User: The target is the ENTH domain-containing protein of Phytophthora kernoviae.

Target sequence: MNRQVLAEATSLHDGPVPVYLMEEIANTSKASARDAEKIADFMLGRLNKSNLNVKLKALQIISFCIREGGPAFTEAIREEEQELSAYLRT

Starting nanobody: QVQLQESGGGLVQPGGSLRLSCAASGSTSSILVVGWYRQAPGKQRELVAAITDIGITIYADSVKGRFTISRDNAKNTVYLQMNSLKPEDTAVYYCTAIDPRGYGLYWGQGTQVTVSS

Backbone model:
């Protein structure tokens, strides 16, 4: 998955992430464990951005890919989320 | 289609607390994110907090440590617990839901929160 596509999907534009992009990202993560790990790392990095719209879009993609994107993505998020959860809570 | 009904707004003194509720009904199984926005008079609408279907939460910096978003899956309801309220929190609060399989974005009608001495 091209990093430019992931950056565009989490852009500052208003509105939810387009369905076709979320489906493309989820299918890529399902087809390749390496891509699943890269997508997870990218999205967790976007969660560290201070802009709330970027964080919201990253959360949309993370949640969609956990539902539709296969076990490698979910495992990558669980591993990294444990370290980030304490930081992202109040 | 998804219908969102907010409740729990009202008048409260500075330092007080309110709990907002957003009950979702209709075809709710594909809702991905539920969020709260607020709009004060003369200002742009801003995101306050959001929670995903897997329980991940985010907050605006202005409410961190004071507001807590949570969900009750059995009731299809999302809550916003607002503590240590300030006059600056006065706004109409809107519940929103993001459903990528439906029409994308749903809004409630809004509930007024007024923080005044």
């Amino acid at each position: 998955m091209n990093r430019q596509v992931l950056a565009e999907a989490t852009s500052l534009h208003d509105g939810p992430v387009p369905v076709y992009l979320m489906e493309e990202i989820a299918n890529t993560s399902k087809a390749s464990a390496r891509d699943a790990e890269k997508i997870a790392d990218f999205m967790l990095g976007r969660l560290n951005k201070s802009n709330l719209n970027v964080k919201l879009k990253a959360l949309q993609i993370i949640s969609f890919c956990i539902r539709e994107g296969g076990p490698a993505f979910t495992e990558a998020i669980r591993e990294e989320e444990q370290e980030l959860s304490a930081y992202l809570r109040t | 289609q998804v219908q969102l009904q907010e409740s729990g707004g009202g008048l409260v003194q500075p330092g007080g607390s309110l709990r907002l509720s957003c009950a979702a009904s209709g075809s709710t199984s594909s809702i991905l994110v539920v969020g709260w926005y607020r709009q004060a008079p003369g200002k742009q609408r801003e995101l306050v907090a959001a929670i995903t279907d897997i329980g991940i939460t985010i907050y605006a910096d202005s409410v961190k440590g004071r507001f807590t978003i949570s969900r009750d899956n059995a009731k299809n309801t999302v809550y916003l617990q607002m503590n240590s309220l300030k006059p600056e929190d006065t706004a109409v609060y809107y519940c929103t839901a993001i459903d990528p399989r439906g029409y994308g974005l749903y809004w409630g009608q809004g509930t007024q929160v007024t923080v005044s001495s």

Expert: All structures and outcomes here are computed predictions, not measurements.

User: Should I54->R with I56->R, in the binder's CDR2, go into affinity maturation?

Expert: No; predicted binding is far weaker. In the starting design, our reference, I54 rests against target I66 and I56 against target L59. With the arginines, no reliable binding pose emerges. This hydrophobic surface probably accommodates charge poorly, though neither substitution is tested alone.

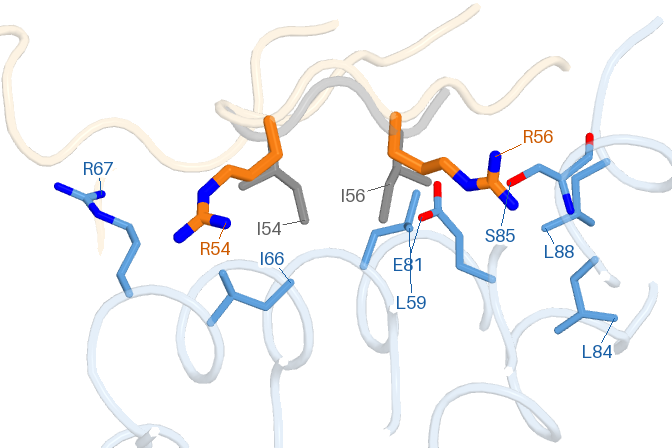
I54->R and I56->R overlaid on the reference pose near target L59 and I66, with old side chains gray, new ones orange and target residues blue. Here and below, any dashes link polar atoms that lie close in one sampled model; the text goes by what most predictions agree on, which may be fewer bonds.

User: What does G104->D in CDR3 do to affinity?

Expert: Nothing meaningful is predicted, so G104 stays. Glycine grazes target P16, while aspartate finds no lasting partner. Binder S30 loses its backbone hydrogen bond to target R67, and binder I58 leaves target L52, apparently at little cost.

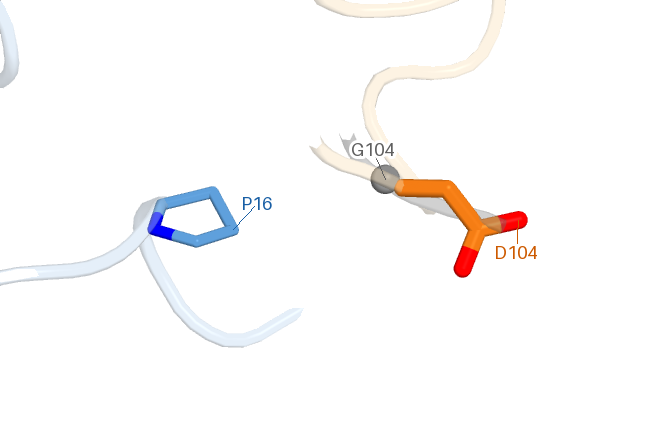
G104->D beside target P16.

User: With D53->L, I54->L and P100->A, how does the candidate compare with the reference?

Expert: It is predicted to bind worse and is dropped. In the reference, D53 forms a salt bridge with target R67, I54 meets target I66, and P100 lies against target M22 and F64. Leucine cannot keep that bridge, a plausible cause, but the candidate's pose is uncertain and three residues change together.

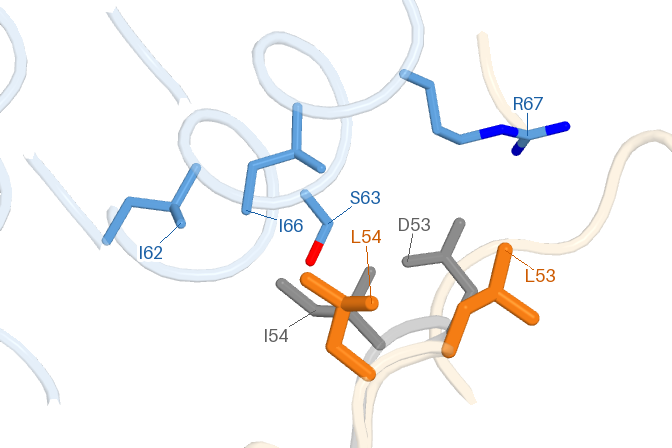
D53->L and I54->L overlaid on the reference pose near target I66 and R67.

User: What's the verdict on R101->Y with G102->A in CDR3?

Expert: Favorable: predicted binding is stronger, making this the reference. R101 only skims target F64 and E68, whereas Y101 settles against target V19 and F64, suggesting that a ring suits this nonpolar patch. Neither residue at binder position 102 makes a stable contact. Elsewhere, binder I56 gains target L84, and binder S30 loses its bond to target R67.

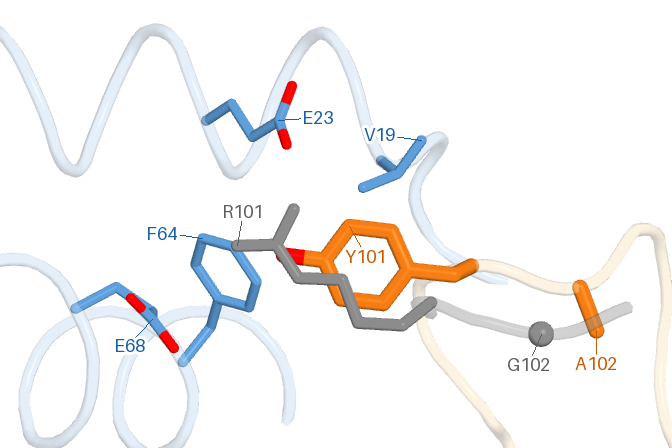
R101->Y and G102->A with target V19, F64 and E68.

User: Describe the affinity change from Y59->R in CDR2 with P100->A.

Expert: Predicted affinity rises, and both carry forward. Before and after, binder position 59 brushes target L52 and position 100 sits against target F64. The benefit may be indirect: binder Y101 gains a hydrogen bond to target E68, and binder K64 no longer lies near the similarly charged target K55. Binder V33 and Y101 do lose contact with target Q60 and V19, respectively.

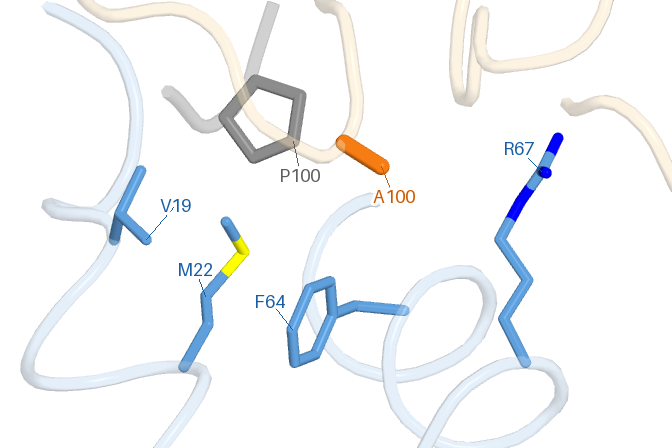
P100->A near target M22 and F64.

User: Should I31->Y in CDR1 be included?

Expert: No; it is expected to undermine binding severely. I31 makes a backbone hydrogen bond to target R67, which tyrosine hardly reaches. Binder S29 also loses its bond to that arginine, and binder Y101 leaves target F64. The bulky ring may displace the loop.

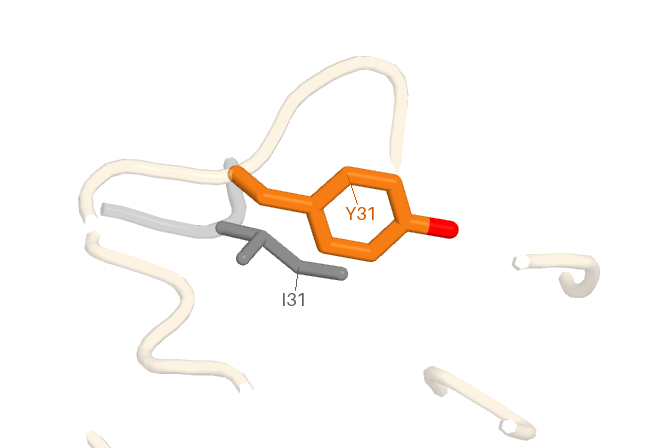
I31->Y, with no target residue close enough to draw.

User: What do I58->A and A100->I do to affinity?

Expert: They lower predicted affinity sharply, so neither stays. In CDR2, I58 spans target L52, K55, L56 and L59; alanine reaches only the lysine. I100 still meets target F64, but neighboring Y101 loses target F64 and E68. Lost hydrophobic packing and crowding in CDR3 could both contribute.

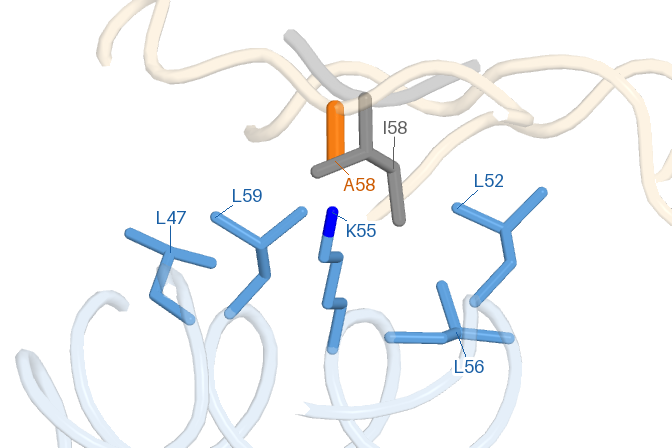
I58->A with target L52, K55, L56 and L59.

User: Following S30->P and I98->F, how does the binder compare?

Expert: It is modelled to bind far worse than the reference, which stands. Proline lies more closely against target R67 than serine does, but binder S29 and I31 lose their backbone bonds to it, perhaps because proline constrains CDR1. In CDR3, I98 touches target L56 and Q60, while phenylalanine keeps only Q60. Either substitution could be responsible.

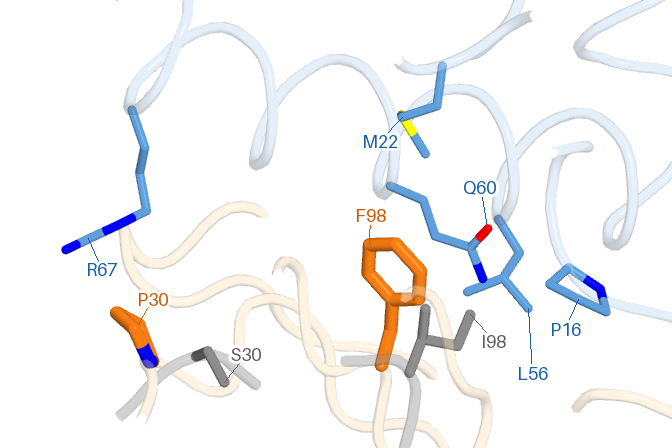
S30->P and I98->F with target L56, Q60 and R67.

User: What's the verdict on L105->F in CDR3?

Expert: Favorable: stronger predicted binding, and a new reference. Leucine just grazes target P16, while phenylalanine covers target G15, P16 and L56, its broad ring apparently bridging a loop and a helix. Binder L32, V33 and Y103 also gain contacts with target M22, Q60 and P16, respectively.

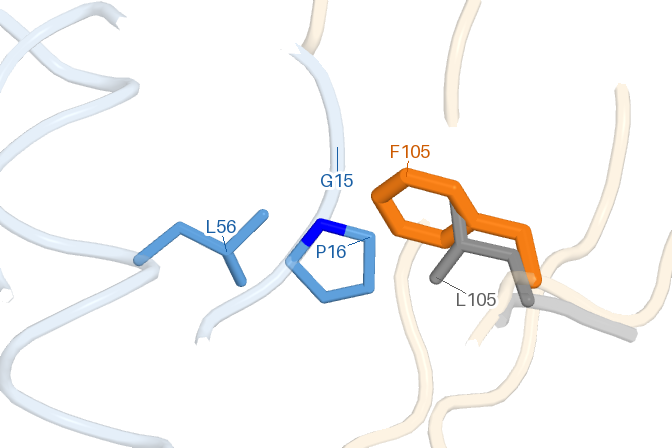
L105->F with target G15, P16 and L56.

User: How does affinity change with R59->Y and A102->M?

Expert: Predicted affinity falls steeply, so both are discarded. Binder positions 59 and 102 remain in marginal contact with target L52 and V19, respectively. Binder Y103 loses target V17 and binder F105 loses target G15, but these small shifts hardly explain so large a drop.

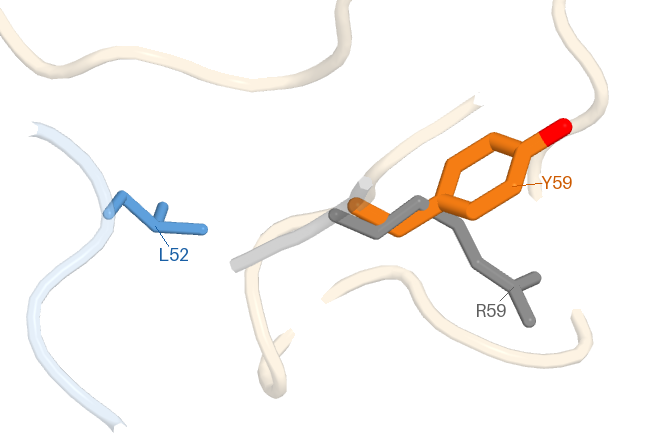
R59->Y beside target L52.

User: Should V34->T, T52->S and I56->W go forward?

Expert: Yes; they are predicted to boost binding and become part of the reference. I56 contacts target L59 and L84, whereas tryptophan spreads across target L44, L47, L59, I77 and E81. Filling this largely hydrophobic site is the likeliest benefit, though no candidate isolates it. Serine keeps threonine's contact with target L59 but loses target S63, and binder position 34 has no steady partner either way.

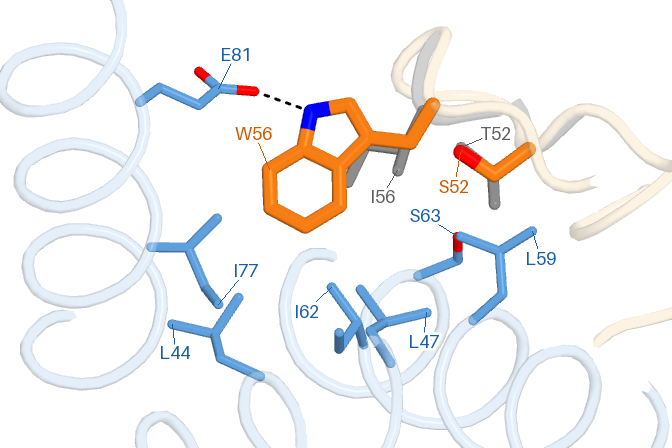
I56->W and T52->S with target L44, L47, L59, I77 and E81.

User: What do L32->H and F105->V do to affinity?

Expert: Computed affinity drops greatly, and the reference stands. In CDR1, L32 nestles among target M22, S63, F64 and R67; the more polar histidine meets only target Q60 and S63. Valine retains just target P16 of phenylalanine's partners. Binder I98 and Y103 lose contacts too, so reduced packing across both loops may explain the result.

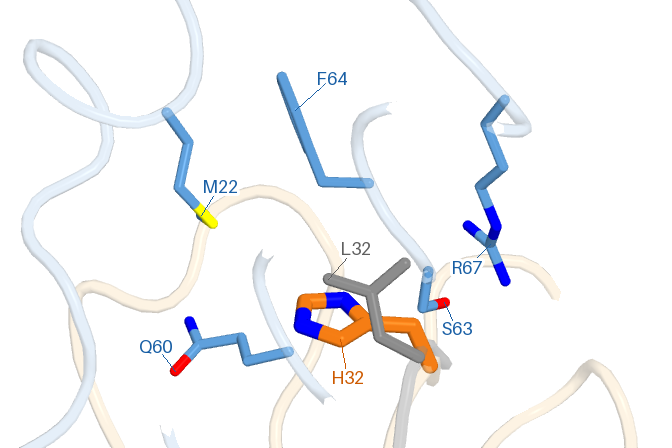
L32->H with target M22, Q60, S63, F64 and R67.

User: How does a candidate with I51->F, S52->R and G104->A compare?

Expert: It is expected to bind far worse and is set aside. In the reference, I51 has no stable target contact, S52 lies against target L59, and G104 skims target P16. The candidate has no dependable pose. Arginine may be too long for position 52, but the effects cannot be separated.

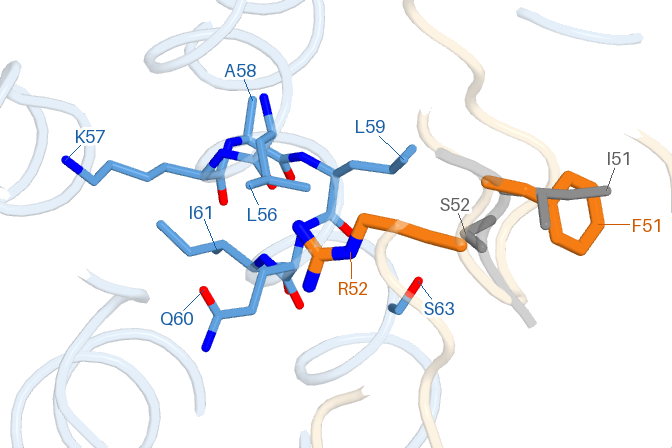
S52->R and I51->F overlaid on the reference pose near target L59, Q60 and S63.

User: What's the verdict on V33->I with I51->L?

Expert: Indifferent: predicted binding hardly changes, so neither is adopted. V33 touches target L59 and Q60, and isoleucine adds target L56. Binder I98 loses that same leucine, possibly cancelling the gain. Binder position 51 still has no lasting contact.

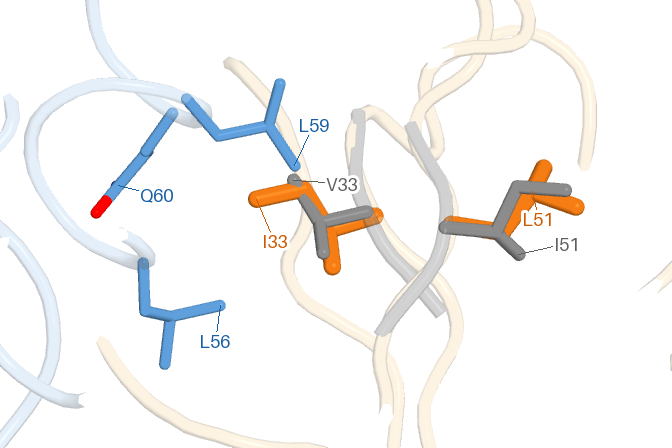
V33->I and I51->L with target L56, L59 and Q60.

User: Describe the affinity change from S52->H.

Expert: Predicted affinity falls sharply, and serine stays. It fits against target L59, whereas histidine leaves the binder without a convincing pose. A rigid, polar ring may fit poorly so close to the helix.

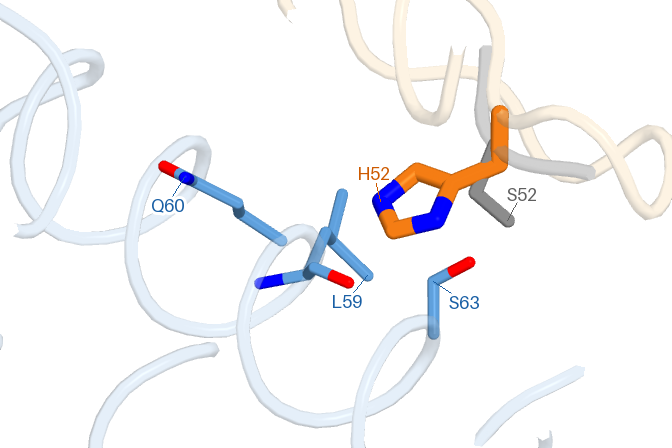
S52->H near target L59, Q60 and S63.

User: Should G104->I go into affinity maturation?

Expert: No; predicted binding weakens. Both residues merely brush target P16, so the contacts offer no explanation. Since aspartate is tolerated in an earlier reference, isoleucine's branching near the backbone may be what strains CDR3.

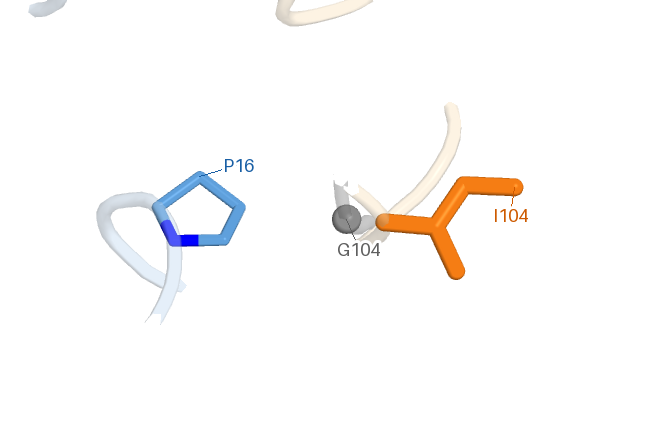
G104->I beside target P16.

User: What does S52->I do to affinity?

Expert: Predicted affinity holds steady, and the reference is retained. Isoleucine keeps target L59 and adds target S63, to which binder L32 gains a backbone hydrogen bond. In exchange, binder I31 and L32 lose contacts with target R67, and binder V33 leaves target L59. Position 52 apparently accepts moderate aliphatic bulk.

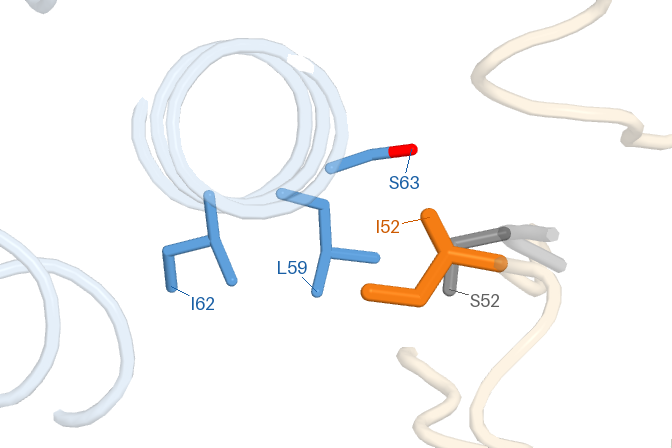
S52->I with target L59, I62 and S63.

User: Which design is best overall?

Expert: The one carrying V34->T, T52->S, I56->W, Y59->R, P100->A, R101->Y, G102->A and L105->F. It is predicted to bind far better than the start, with a confidently modelled interface.

Final sequence: QVQLQESGGGLVQPGGSLRLSCAASGSTSSILVTGWYRQAPGKQRELVAAISDIGWTIRADSVKGRFTISRDNAKNTVYLQMNSLKPEDTAVYYCTAIDAYAYGFYWGQGTQVTVSS

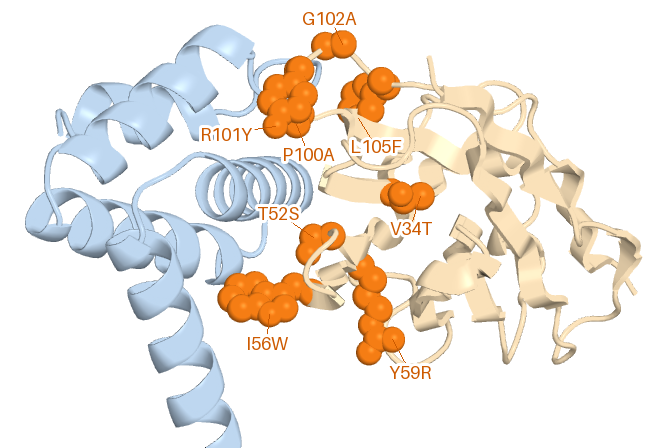
The final complex, with the target pale blue, the binder pale orange and the substituted side chains as orange spheres.

User: What does this target want from a binder?

Expert: The predictions favor broad hydrophobic coverage: binder I58 along target L52, L56 and L59, binder L32 against target M22 and F64, and aromatic rings at selected sites. The clearest case is binder F105 on target G15, P16 and L56. Binder W56, near target L44, L47 and I77, and binder Y101, on target F64 and E68, are supported only alongside other substitutions.

They also favor holding target R67 through the binder's D53 salt bridge and the backbone hydrogen bonds of S29 and I31. On the binder, they argue against tyrosine at 31, histidine at 52 and isoleucine at 104. Less certainly, because those substitutions come in groups, they discourage arginine at 52, 54 or 56, proline at 30, a polar residue at 32, and smaller side chains at 58 or 105.